Interviewer: A threonine set among the hydrophobic side chains of a helix marks this site on the target, a DUF7793 domain-containing protein. Facing it is a 72-residue minibinder.

The target sequence is MTMYSRQIDAQTRTAQFSYDPRGILWIISLPAAQESPADATENVAVMQRLLANRPNSAVILDMRALEAIDREARHIYTSGDTKFPTRALAIVVESATSRITGNLYMTISRGSGRPTRMFQTPADAEIWAVNQLN

The starting binder is SNMSAEEFARRLQKALRENNGDEILELYDFLLEASPEKLKEIKAKLQEAAREDFDPERINKVISAVKILLGE

What kind of evidence are we discussing?

Designer: The structures are computer models, and every effect on binding is predicted from them rather than measured.

Interviewer: What does G21→K do in the binder's helix 2?

Designer: This variant is predicted to bind better and becomes the parent, the design that further substitutions build on. Glycine only grazes target I108, whereas lysine packs against it, probably because its long side chain spans the gap. Binder K61 loses a backbone hydrogen bond to target N103.

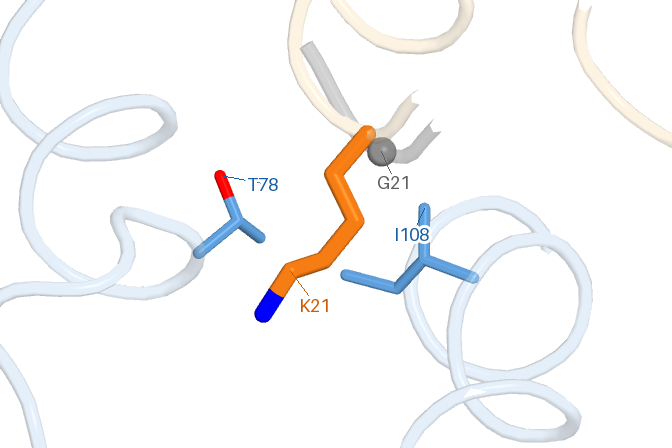
G21→K is shown with the old residue in gray, the new one in orange, and target T78 and I108 in blue. Only one of the repeated predictions is pictured each time, with dashes for its possible hydrogen bonds; some don't hold up in repeat predictions, and the text doesn't count them.

Interviewer: And K21→L at the same position?

Designer: Predicted binding is worse, so lysine stays. Leucine still meets target I108, and binder L32 gains contact with target I100, but binder I24 and Y28 lose packing against target T107 and N103, respectively. The branched side chain may shift how the helix sits.

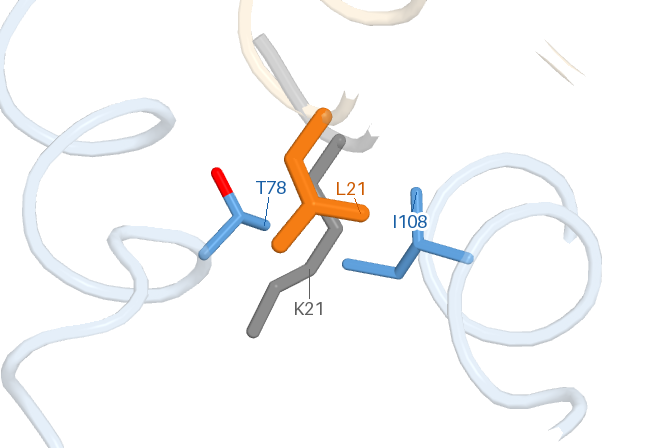
K21→L is shown beside target T78 and I108.

Interviewer: Further along helix 2, what about D29→Y?

Designer: It is expected to be a far weaker binder and is dropped. The aspartate forms salt bridges with target R71 and R74 and a hydrogen bond with target H75. Tyrosine yields no reliable model of the complex, plausibly because a bulky, neutral ring cannot satisfy that basic patch.

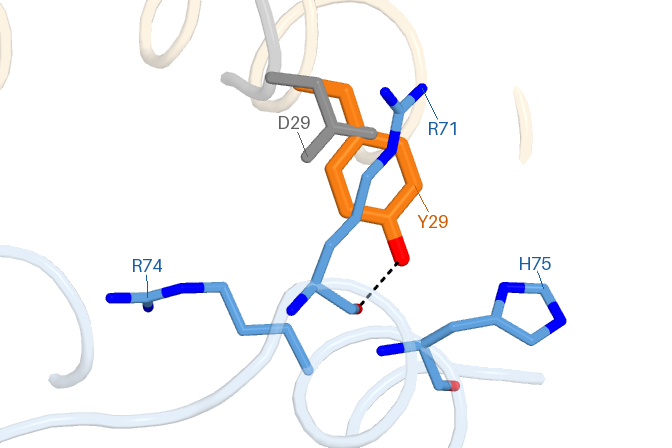
D29→Y appears with target R71, R74 and H75.

Interviewer: What happens with L32→Y in helix 2 and R58→K in helix 4 together?

Designer: The variant is predicted to bind better, and both substitutions enter the parent. Tyrosine rests against target R74 and I100, which leucine hardly reaches. Lysine keeps the arginine's packing against target T107, hydrogen-bonds to the backbone of target T107 and S109, and no longer crowds the like charge of target R110. Binder Y28 loses packing with target N103. Either substitution, or both, could account for the gain.

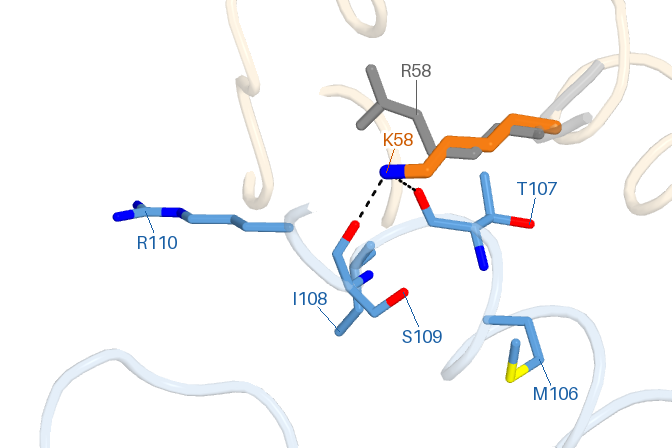
R58→K is shown with the target stretch from M106 to R110.

Interviewer: How does I68→F fare in helix 4?

Designer: A weaker binder is expected, so isoleucine remains. It nestles among target A96, R99 and I100, while phenylalanine reaches only R99. The ring seems a poor fit, despite new contacts made by binder Y28 and Y32.

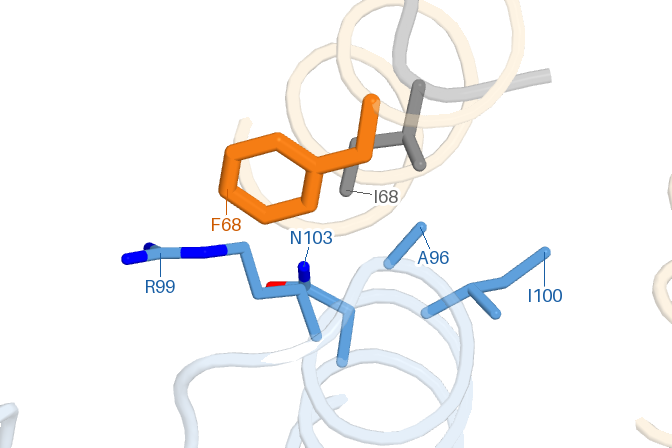
I68→F is drawn with target A96, R99, I100 and N103.

Interviewer: What if Y28→F removes a hydroxyl from helix 2?

Designer: That variant is predicted to bind worse and is set aside. Phenylalanine packs against target N103, L104 and T107, but cannot make tyrosine's hydrogen bonds to the N103 backbone and to T107. Those bonds probably help anchor the ring. Binder D29 also loses packing with target H75.

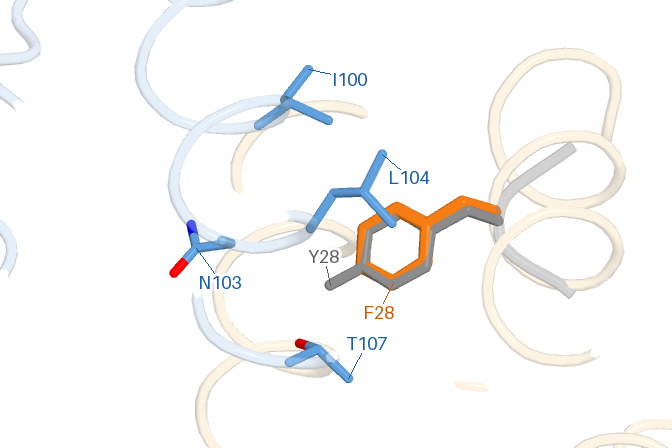
Y28→F appears among target I100, N103, L104 and T107.

Interviewer: And D29→Y on the present parent?

Designer: Again predicted binding is far worse, and aspartate stays. No dependable binding arrangement emerges, which suggests that Y32 and K58 in the binder cannot make up for losing the salt bridges to target R71 and R74.

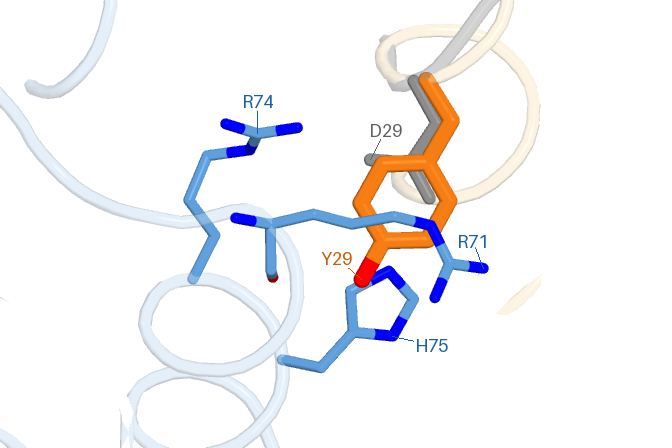
D29→Y is laid onto the parent's pose beside target R71, R74 and H75.

Interviewer: I24→L swaps isomers in helix 2. What follows?

Designer: It is expected to be a far weaker binder, so the parent stands. Both side chains lie against target T107 and I108, and the contacts do not explain so large a loss.

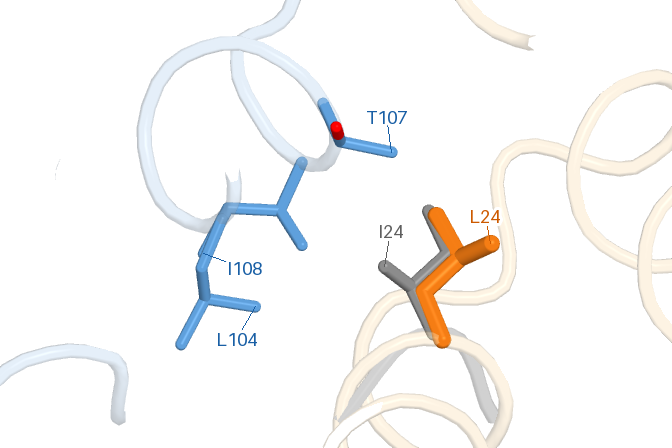
I24→L is shown with target L104, T107 and I108.

Interviewer: What about L69→W in helix 4?

Designer: The variant is predicted to bind far worse and is discarded. Leucine sits against target I100, but with tryptophan the binder cannot be placed with confidence. The indole may be too large for that spot.

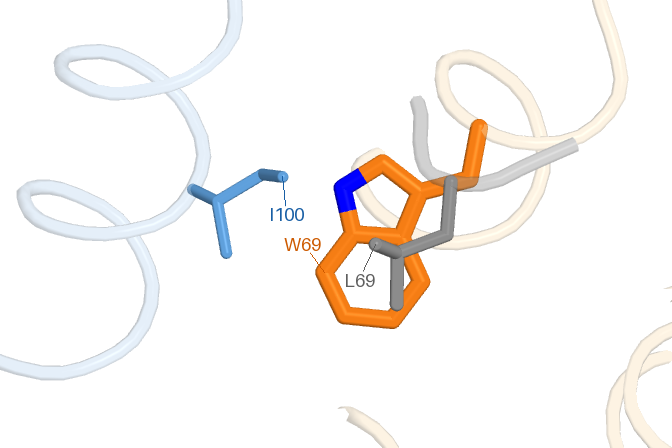
L69→W is overlaid on the parent's pose near target I100.

Interviewer: Suppose helix 4 takes both K58→L and K61→Q.

Designer: The pair is expected to make a weaker binder, and neither is kept. Leucine contacts target R110 but gives up lysine's hydrogen bonds to the target backbone and its packing with T107. Glutamine retains contact with target M106 and adds packing and a hydrogen bond with target N103, which binder Y28 and A65 now also lean on. The lost backbone bonds may outweigh these gains, though the substitutions cannot be judged separately.

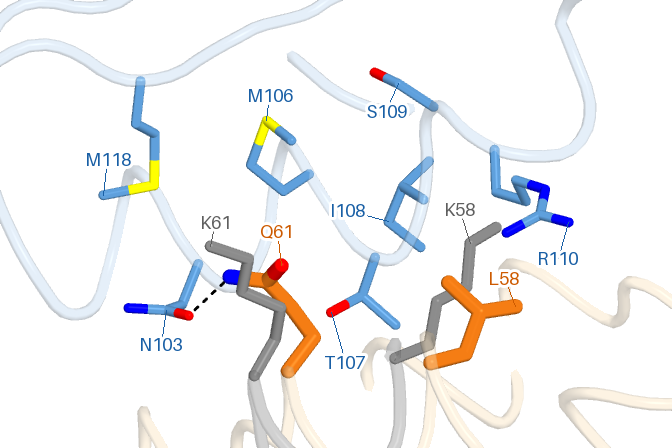
K58→L and K61→Q appear with target N103, M106 through R110, and M118.

Interviewer: Back in helix 2, how does K21→F do?

Designer: Far worse binding is predicted, so lysine is retained. In this parent it lies against target T78 and I108 and hydrogen-bonds to the T78 backbone. Phenylalanine gives no trustworthy complex. Taken with the leucine variant, this suggests the position suits a flexible chain with a polar tip.

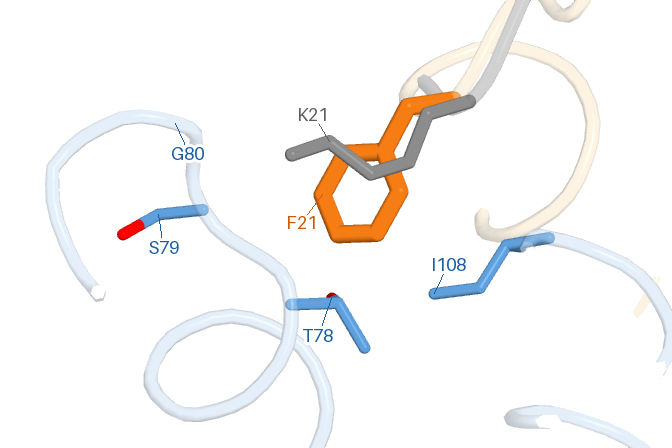
K21→F is laid onto the parent's pose with target T78, S79, G80 and I108.

Interviewer: What comes of L16→V in helix 1 with A65→G in helix 4?

Designer: This variant is predicted to bind worse and goes no further. Valine loses leucine's faint contact with target T107, while glycine, like alanine, only brushes target I100 and N103. Binder Y28 and Y32 actually gain contacts, so the interface offers little explanation. Both new residues favor helices less, which might destabilize the binder.

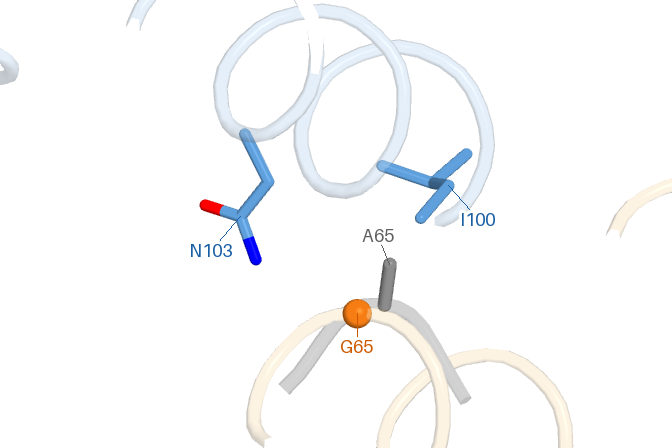
A65→G is drawn beside target I100 and N103.

Interviewer: And K58→M combined with I68→L?

Designer: A weaker binder is expected, leaving the parent unchanged. Methionine touches target R110 but lacks the amine that bonds to the target backbone. Leucine holds target R99 and I100 but lets go of A96. Either loss could matter, even though binder K61 regains its backbone hydrogen bond to target N103.

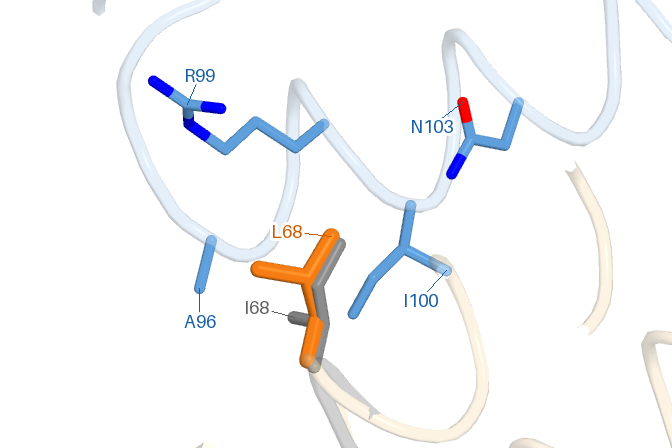
I68→L is shown with target A96, R99, I100 and N103.

Interviewer: What does reversing a charge with K61→E do?

Designer: It is predicted to worsen binding and is not kept. Glutamate still meets target M106 and forms a salt bridge with target R110, as does binder E57. However, binder K58 loses its packing with target T107 and its bonds to the T107 and S109 backbone. The new salt bridges apparently do not repay that cost.

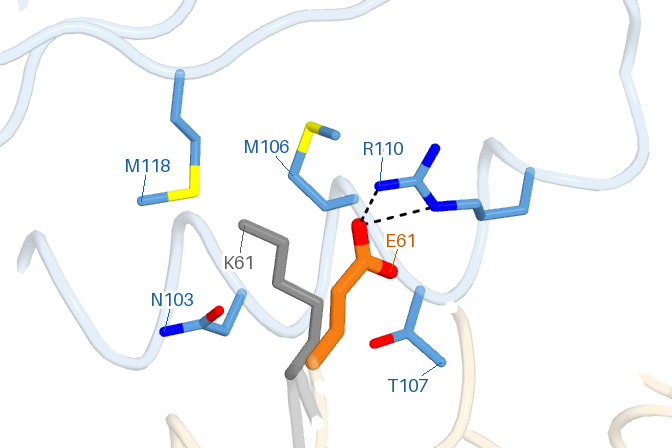
K61→E appears with target N103, M106, T107, R110 and M118.

Interviewer: How about V62→T next door?

Designer: The variant is expected to be a weaker binder, so valine stays. Both residues only skim target T107, but binder Y28 loses its packing there and its bond to the target N103 backbone, while binder K61 gains a backbone bond to N103. The added hydroxyl may act indirectly, by unsettling nearby packing.

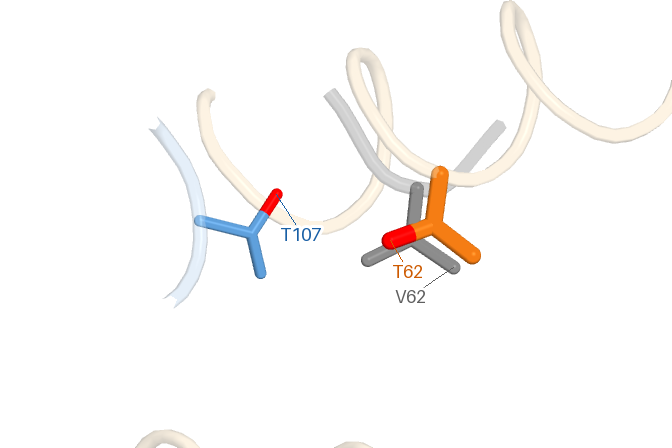
V62→T is shown beside target T107.

Interviewer: What is the result of K61→Y?

Designer: This one is expected to be a stronger binder and becomes the parent. Lysine packs only against target M106, whereas tyrosine spreads across target N103, M106 and M118. Aromatic rings pair well with methionine, which probably helps here. Binder K58 also gains hydrogen bonds to the target's M106 backbone and to S109.

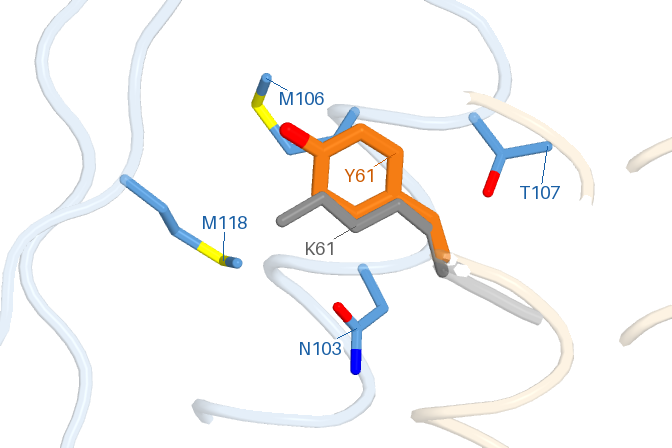
K61→Y is drawn with target N103, M106, T107 and M118.

Interviewer: And Y28→M in helix 2?

Designer: It is predicted to bind far worse, and tyrosine stays. Methionine keeps contact with target L104 alone, losing the packing with target T107 and the hydrogen bonds to T107 and the N103 backbone. Binder S64 also loses its bond to target N103. Since phenylalanine costs less, albeit in an earlier parent, both ring and hydroxyl seem to contribute.

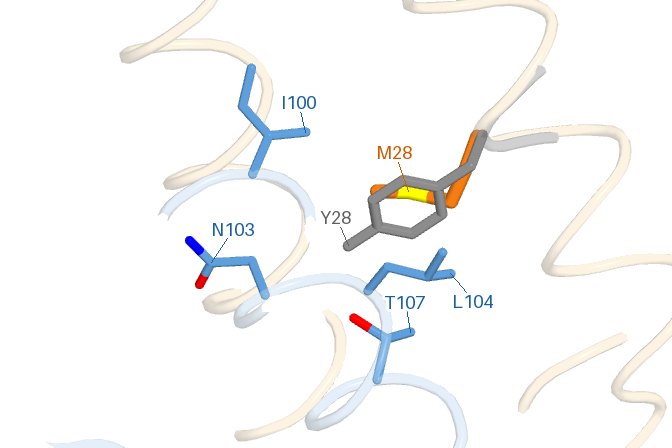
Y28→M appears among target I100, N103, L104 and T107.

Interviewer: Which design comes out best overall?

Designer: The one carrying G21→K, L32→Y, R58→K and K61→Y. It is predicted to bind far better than the starting design, and its interface is modelled with confidence.

Its sequence is SNMSAEEFARRLQKALRENNKDEILELYDFLYEASPEKLKEIKAKLQEAAREDFDPEKINYVISAVKILLGE

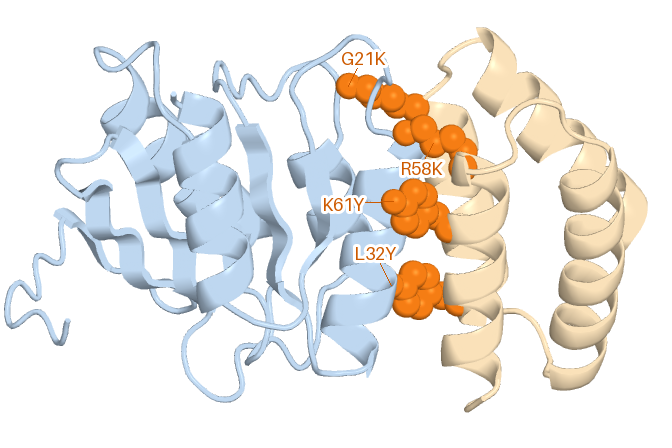
The whole final complex is shown with the target in pale blue, the binder in pale orange, and side chains that differ from the start as orange spheres.

Interviewer: So what does this target want from a binder?

Designer: On helix 2, the predictions favor a tyrosine at 28 that both packs and hydrogen-bonds around target T107, and an aspartate at 29 facing target R71, R74 and H75. Near target I108 they favor lysine at 21 and isoleucine at 24.

On helix 4, they favor tyrosine at 61 over the target's methionines, and aliphatic side chains of moderate size: valine at 62, isoleucine at 68 and leucine at 69. Lysine at 58, bonding to the target backbone, and tyrosine at 32, against target R74 and I100, are supported only in combination.

The predictions argue against aromatic bulk at 21, 29, 68 and 69, against removing the ring or hydroxyl at 28, and against trading the backbone bonds of binder K58 for contacts with target R110. They also urge care with conservative swaps at 24 and 62, where a residue's own contacts can look the same while predicted binding falls.